# Nanobody variants against a bacterial spermine/spermidine acetyltransferase

Target, spermine/spermidine acetyltransferase: MQISVGTPEFVRYRAAQLYDVAFGSKLALAVPDEKQRIDMLAKGFVLEHSIAAITNGELVGLAGFPTPDGSLTSGIGYRSLLSDFGFLGGNRAALVFSVYDRESRKGELLMDGIVVDASCRGQGIGTQLFSSLIKLAIERGYSTIRLDVIDTNPAARRLYERLGFVATKTERFEFLRWLLGFGASTTMIYSLQSSDP

Starting nanobody: QVQLQESGGGLVQAGGSLRLSCAASGNTSSNNFMGWYRQAPGKEREFVAGILDGITFYADSVKGRFTISRDNAKNTVYLQMNSLKPEDTAVYYCAAFDLDDYLEYWGQGTQVTVSS

Predicted structure:
Amino acid sequence: MQISVGTPEFVRYRAAQLYDVAFGSKLALAVPDEKQRIDMLAKGFVLEHSIAAITNGELVGLAGFPTPDGSLTSGIGYRSLLSDFGFLGGNRAALVFSVYDRESRKGELLMDGIVVDASCRGQGIGTQLFSSLIKLAIERGYSTIRLDVIDTNPAARRLYERLGFVATKTERFEFLRWLLGFGASTTMIYSLQSSDP
Amino acid sequence: QVQLQESGGGLVQAGGSLRLSCAASGNTSSNNFMGWYRQAPGKEREFVAGILDGITFYADSVKGRFTISRDNAKNTVYLQMNSLKPEDTAVYYCAAFDLDDYLEYWGQGTQVTVSS
């Protein structure tokens, strides 16, 4: 298994397919056609804002990390969403993306979720992607890693707490649960400060 | 399906040392996060030390005294505990975490008792 900081171009479409497994259901109301949705993602990906796990030339895992310069999905413009999916569908998609499109604070690496190919789970791919994000954060001089966990995934929250992440803030929007599929998001922070030589 | 077995616990005088071992078996990926947690009587289970792909993590209360290490060939994680204090008395649990499915695997625990 090879980890690549910056997803290689030759797996661009496979990255969009894999991303759609994790997030496509949130966009399905706006873009029910799976091929159109994956094509949009593939065209809009800024691959340098991601880490890929590749085995035998196949993409098996993907993680996004937004920076002040952009995110994995920042090539998907608001007007493109409206043009491709209409006013209602485009705005619904934009709302979903805006929930995940958060600016990094100074000294903080924001971590998007980790996606592992379902057929490859149990092989430590998610752990290797997470390890690579930690190494990247240290290498680039970040002092913290931040992630957000939605209320419908308590297993993830419990696991990140075990890893030393500390919950700092929970934002609640129960009135939007019918639209988003979740009603709260908790910000979790991990400090990277170490006295290592 | 990971199975964890701790060993190396026991009774030791304050200032002494112990080495705990945690052997992993079953669907054992060497890529999992592995760590040590402890629970003293009447207290909540707390993080002690962890290891992820060579990166080590320590609770402040054990930094400089405890060292975590991993032997990938044996699928075994070790906790070297030096300069032990009575406050270190607890049941020590080994854990492994699978980030692909957010699964937790725990051992049955090994007792460490530090007498004054």
């Amino acid at each position: 298994m090879q980890i690549s900081v910056g997803t290689p171009e030759f797996v661009r479409y496979r990255a969009a397919q894999l991303y759609d497994v994790a997030f496509g259901s949130k966009l399905a109301l706006a873009v029910p056609d799976e091929k159109q949705r994956i094509d949009m993602l593939a065209k809009g990906f800024v691959l340098e804002h991601s880490i890929a796990a590749i085995t035998n030339g196949e993409l098996v895992g993907l993680a996004g990390f937004p920076t002040p310069d952009g995110s994995l999905t920042s090539g998907i413009g608001y007007r493109s969403l409206l043009s491709d999916f209409g006013f209602l569908g485009g705005n619904r998609a934009a709302l979903v993306f805006s929930v995940y499109d958060r600016e990094s604070r100074k000294g903080e690496l924001l971590m998007d979720g980790i996606v592992v190919d379902a057929s490859c789970r149990g092989q430590g791919i998610g752990t290797q992607l997470f390890s690579s994000l930690i190494k990247l954060a240290i290498e680039r001089g970040y002092s913290t890693i931040r992630l957000d966990v939605i209320d419908t995934n308590p297993a993830a929250r419990r696991l990140y707490e075990r890893l030393g992440f500390v919950a700092t803030k929970t934002e609640r929007f129960e009135f939007l649960r019918w639209l988003l599929g979740f009603g709260a998001s908790t910000t979790m922070i991990y400090s990277l400060q170490s006295s290592d030589p | 399906q990971v199975q964890l077995q701790e060993s190396g616990g026991g009774l030791v005088q304050a200032g002494g040392s112990l080495r705990l071992s945690c052997a992993a078996s079953g669907n054992t990926s060497s890529n999992n996060f592995m760590g040590w947690y402890r629970q003293a009587p009447g207290k909540e289970r707390e993080f002690v030390a962890g290891i992820l792909d060579g990166i080590t993590f320590y609770a402040d209360s054990v930094k400089g005294r405890f060292t975590i290490s991993r032997d990938n060939a044996k699928n075994t994680v070790y906790l070297q505990m030096n300069s032990l204090k009575p406050e270190d008395t607890a049941v020590y649990y080994c854990a492994a975490f699978d980030l692909d499915d957010y699964l937790e695997y725990w051992g049955q625990g090994t007792q460490v008792t530090v007498s004054s």

Every structure and binding outcome described here was computed, not measured.

## CDR1 and CDR3

Variant 1 was S29T, and my reading of the prediction was that it left binding about unchanged. In CDR1, binder S29 had only grazed the target loop at G122, Q123 and G124, and threonine grazed Q123 and G124. An extra methyl group probably mattered little at such a peripheral site. The starting design remained the reference, the best design so far.

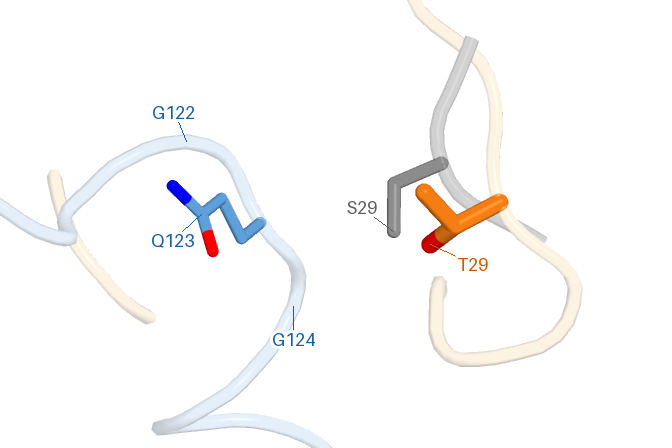
S29T beside target G122, Q123 and G124, with the old side chain in gray, the new one in orange and target residues in blue. In every panel, a dashed line is a polar contact in that particular model; a bond that most other predictions lack is treated as absent in the text.

Variant 2, D100G, was predicted to bind worse than the reference. In CDR3, binder D100 had rested against target V116 and R121 and hydrogen-bonded to the backbone of G122 and G126. With glycine, the binder could not be placed reliably. Losing the side chain may have removed an anchor, but there were no trustworthy new contacts to inspect. D100 stayed.

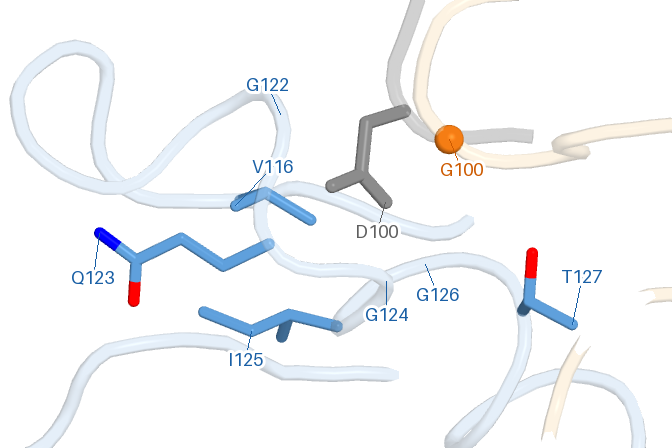
D100G with target V116 and the stretch from G122 to T127.

Variant 3 put F97I in place, and the modelled binder bound better. Isoleucine at this CDR3 position met the same target helix residues as phenylalanine had: L159, R162 and L163. Elsewhere, binder F47 reached target G164, binder L99 reached target L163, and binder D100 added a hydrogen bond to the backbone of target Q123. Binder Y102 lost contact with target A155, A156 and Y160. The smaller side chain may have kept the hydrophobic patch covered while letting its neighbours settle differently. This became the reference.

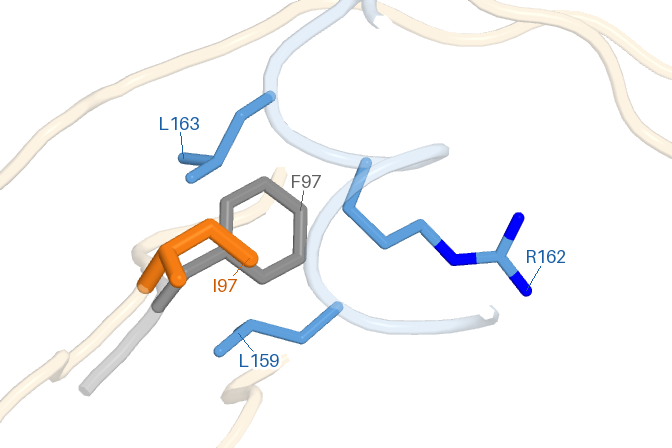
F97I against target L159, R162 and L163.

Variant 4, D101Y, appeared neutral in the predictions. Binder D101 in CDR3 had leaned on target R121, and tyrosine touched both R121 and G122. Target T127 gained a hydrogen bond with the backbone of binder N31 but lost contact with binder L52. The ring's wider reach brought no clear benefit, and the swap was not kept.

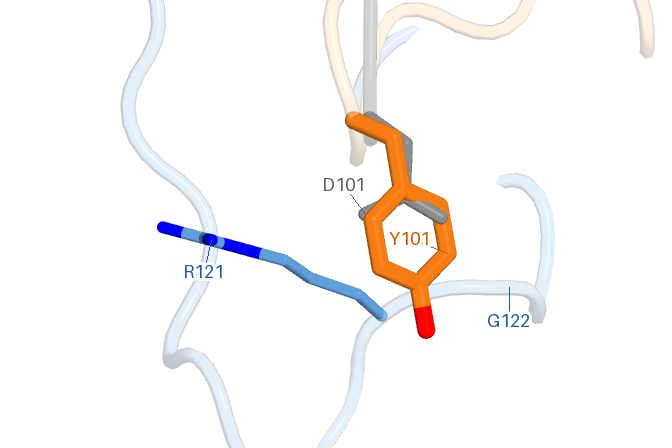
D101Y next to target R121 and G122.

## CDR2 along the target helix

Variant 5, I55F, showed better predicted binding. Binder I55 in CDR2 had lain against target I134 and K135, and phenylalanine extended along that helix to I138. The backbone of binder N31 bonded to target T127, and binder D53 replaced L52 in packing against target S131. Binder L99 lost target L159. An aromatic ring suits such a largely nonpolar surface, though the gain could also have come from the surrounding shifts. The reference now carried F97I+I55F.

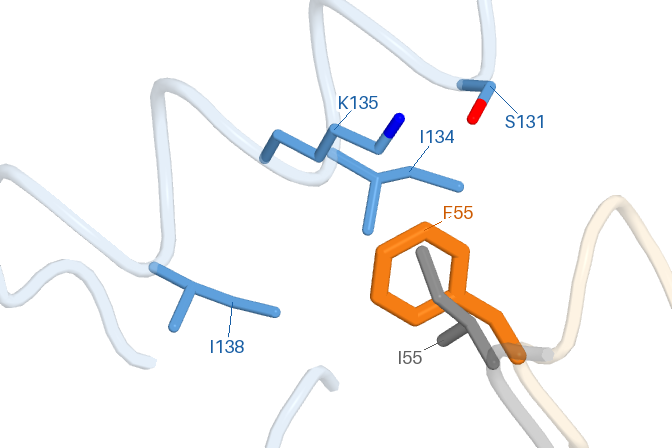
I55F alongside target S131, I134, K135 and I138.

Variant 6 was F55G, which I judged from the prediction to leave binding about the same. Glycine gave up the ring's contacts with target I134, K135 and I138 and made no lasting ones itself. Binder L52 picked up target S131 and I134, binder D53 let go of S131, and binder N31 traded its bond to target T127 for contact with Q128. L52 may have compensated in part, but packing at position 55 alone could not explain why glycine matched phenylalanine when isoleucine had not. F55 was retained.

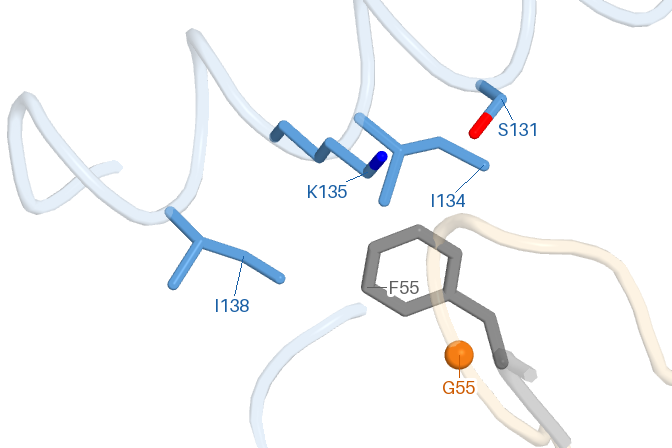
F55G alongside target S131, I134, K135 and I138.

## CDR3 at the glycine-rich target loop

Variant 7, D100L, was expected to bind far worse than the reference. Binder D100 had been nestled against target V116, R121, G124 and I125, with its own backbone bonded to R121. It had also hydrogen-bonded to the target backbone all along G122 to G126. Leucine yielded no dependable binding arrangement. Backbone NH groups at the start of a helix often cradle an anion, and a hydrocarbon side chain presumably could not satisfy them. The swap was dropped.

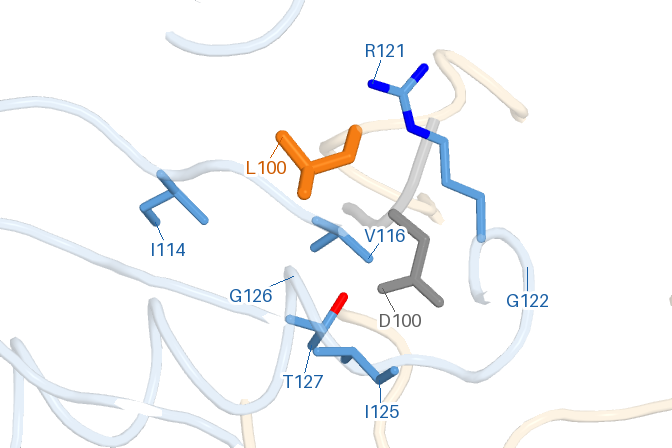
D100L among target I114, V116, R121, G122 and I125 to T127.

With D100S in place, variant 8 bound far worse in the model. Of the aspartate's contacts, serine kept only target V116. Binder N31 and Y102 also lost their hydrogen bonds to target T127 and I114, respectively. Gains elsewhere, including a salt bridge from binder D101 to target R121, did not make up the difference. A short, neutral hydroxyl seemed a poor substitute for the carboxylate, so D100 stayed.

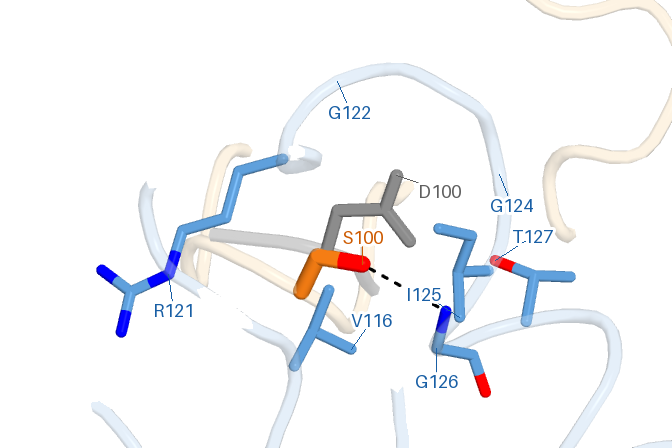
D100S among target V116, R121, G122 and G124 to T127.

## CDR2 between the helix and the target's C-terminal segment

Variant 9, L52F, appeared to compromise predicted binding severely. Binder L52 in CDR2 had touched target T127 and F130, and phenylalanine added S131 and I134. Binder D101 also formed a salt bridge with target R121, and binder Y102 packed against and hydrogen-bonded to target Y160. These added contacts did not explain the loss, although the rigid ring may have fitted the helix face awkwardly. L52 was kept.

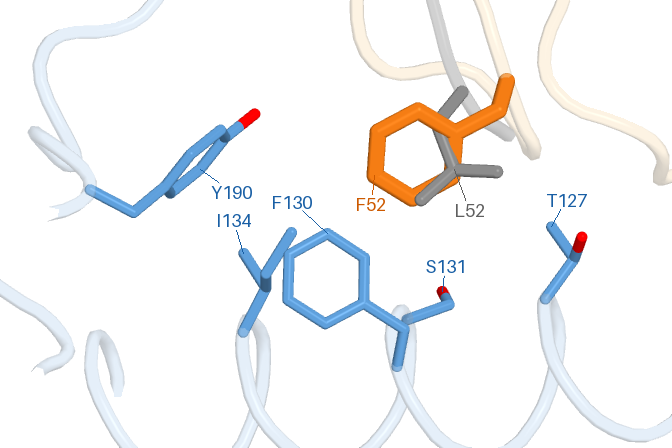
L52F with target T127, F130, S131, I134 and Y190.

Variant 10, F57N, showed better computed binding. Binder F57 in CDR2 had rested on Y190 in a target strand. Asparagine preserved that contact and added a hydrogen bond to the backbone of target G164. A small amide may have suited this partly polar site better than a phenyl ring. The reference became F97I+I55F+F57N.

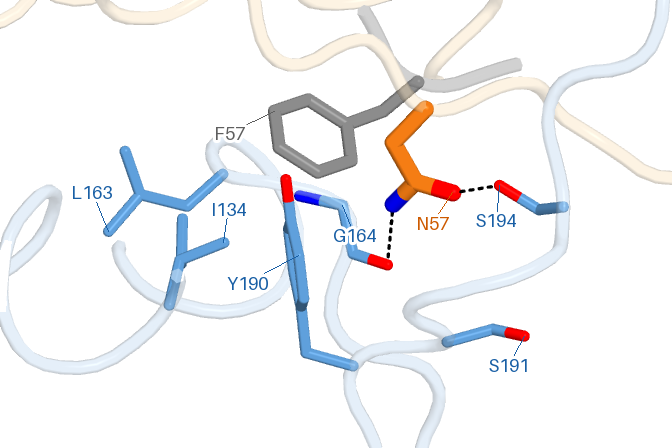
F57N near target I134, L163, G164, Y190, S191 and S194.

Variant 11 was Y58W, and I read its predicted binding as essentially unchanged. Binder Y58 in CDR2 had no persistent target partner. Tryptophan lay against target Q193 and bonded to it through its own backbone, but binder N57 lost its bond to target G164. The gain and loss may have cancelled, and the reference stood.

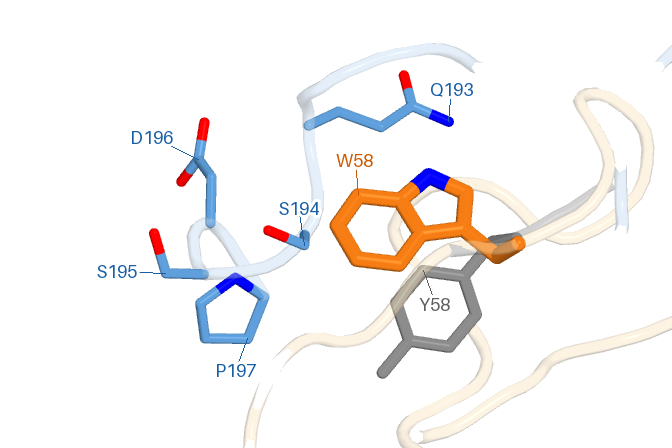
Y58W beside the target's tail from Q193 to P197.

Variant 12 repeated L52F, now with N57 in the binder, and was predicted to bind worse than the reference. The ring kept leucine's contacts with target T127, F130 and S131 and added I134, while binder F55 lost target I138. Setbacks in both backgrounds suggested that the extra bulk disturbed the seating of CDR2. The swap was discarded.

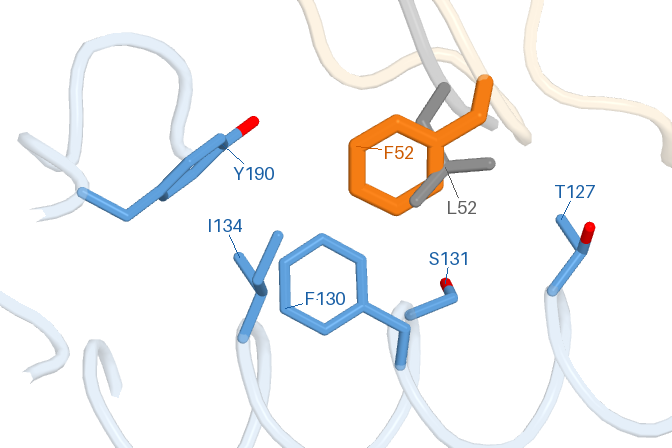
L52F facing target T127, F130, S131, I134 and Y190.

## The CDR3 tip and the interface rim

With D100N in place, variant 13 bound worse in the prediction. Asparagine retained contact with target V116 but lost the aspartate's hydrogen bonds along R121 to G126. Binder D101 bonded to the backbone of target G122 instead, while binder N31, D53 and Y102 lost polar links to the target. Because asparagine has nearly the shape of aspartate, the result pointed to the negatively charged carboxylate as the important feature, consistent with the glycine, leucine and serine variants. D100 remained.

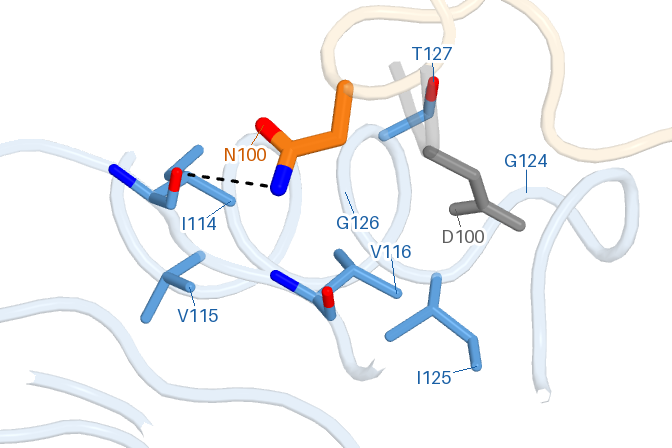
D100N with target I114 to V116 and G124 to T127.

Variant 14, L99N, appeared to weaken modelled binding. In CDR3, binder L99 had bridged two target helices, touching G126, T127 and F130 on one and L163 on the other. Asparagine held only G126, and binder N31, D53 and D100 lost polar links as well. The amide was probably ill suited to the hydrophobic surface of target F130 and L163, and the swap was not carried forward.

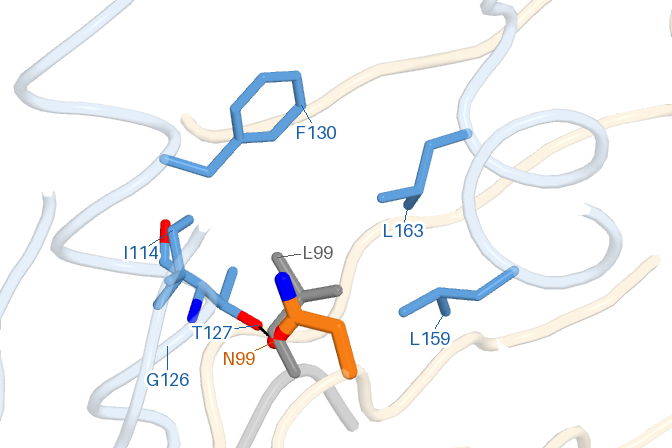
L99N among target I114, G126, T127, F130, L159 and L163.

Variant 15, Y58E, showed roughly unchanged predicted binding. Where binder Y58 had made no stable contact, glutamate merely brushed target Q193. The salt bridge between binder D53 and target K135 disappeared without evident cost. With tyrosine, tryptophan and glutamate faring alike, position 58 seemed to contribute little, and the reference was unchanged.

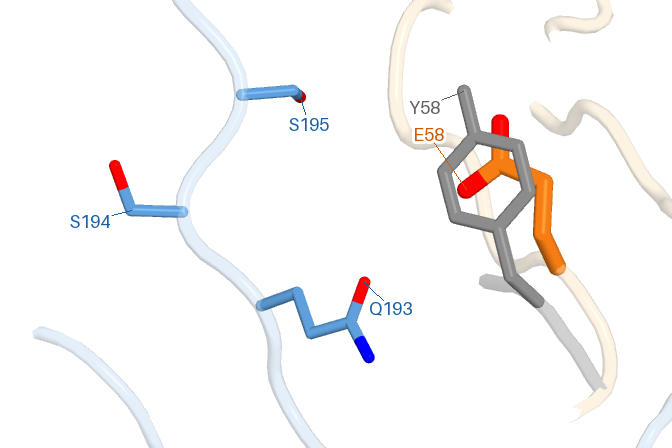
Y58E beside target Q193, S194 and S195.

Variant 16 repeated D101Y, and my reading was again that predicted binding stayed about level. Binder D101 had only skimmed target R121, whereas tyrosine bonded to its backbone and lay against R121 and G122. Binder L99 gained target L159, but binder N31 lost its bond to target T127 and binder D53 its salt bridge to target K135. Local gains may again have been offset elsewhere, and D101 stayed.

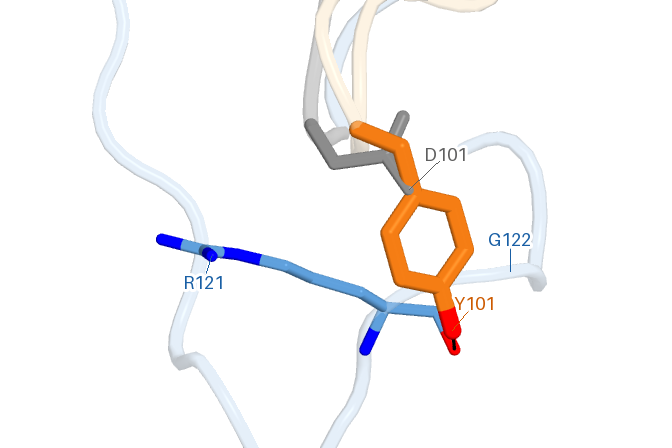
D101Y with target R121 and G122.

## The whole interface

The best design carried F97I+I55F+F57N. It was predicted to bind far better than the starting nanobody, and its interface was modelled with confidence.

Final nanobody: QVQLQESGGGLVQAGGSLRLSCAASGNTSSNNFMGWYRQAPGKEREFVAGILDGFTNYADSVKGRFTISRDNAKNTVYLQMNSLKPEDTAVYYCAAIDLDDYLEYWGQGTQVTVSS

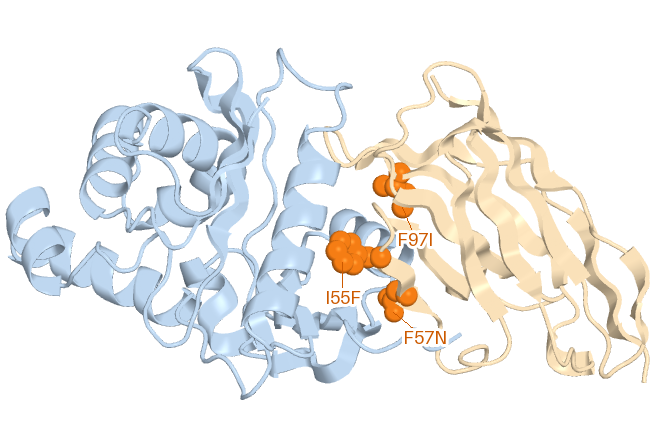
The final complex, with the target in pale blue, the binder in pale orange and the side chains from F97I+I55F+F57N as orange spheres.

Above all, the predictions favored aspartate at binder position 100, bonded to the target backbone from G122 to G126. Glycine, leucine, serine and even asparagine fell short there. They also favored aliphatic side chains against the target helices: binder L99 between target F130 and L163, binder I97 on target L159, R162 and L163, and binder L52 on target T127 and F130. The choices to avoid were phenylalanine at 52 or 97 and a polar amide at 99.

At binder position 57, the predictions preferred asparagine to phenylalanine beside target G164 and Y190. At binder position 55 they preferred phenylalanine to isoleucine, although glycine did about as well as the ring. Binder positions 29, 58 and 101 tolerated the swaps tried. Binder Y37, E104 and W106 engaged target R162 in both the starting and final models, but their importance went untested. Added contact alone was a poor guide to predicted binding, which seemed to depend more on matching each side chain's charge and shape to its site.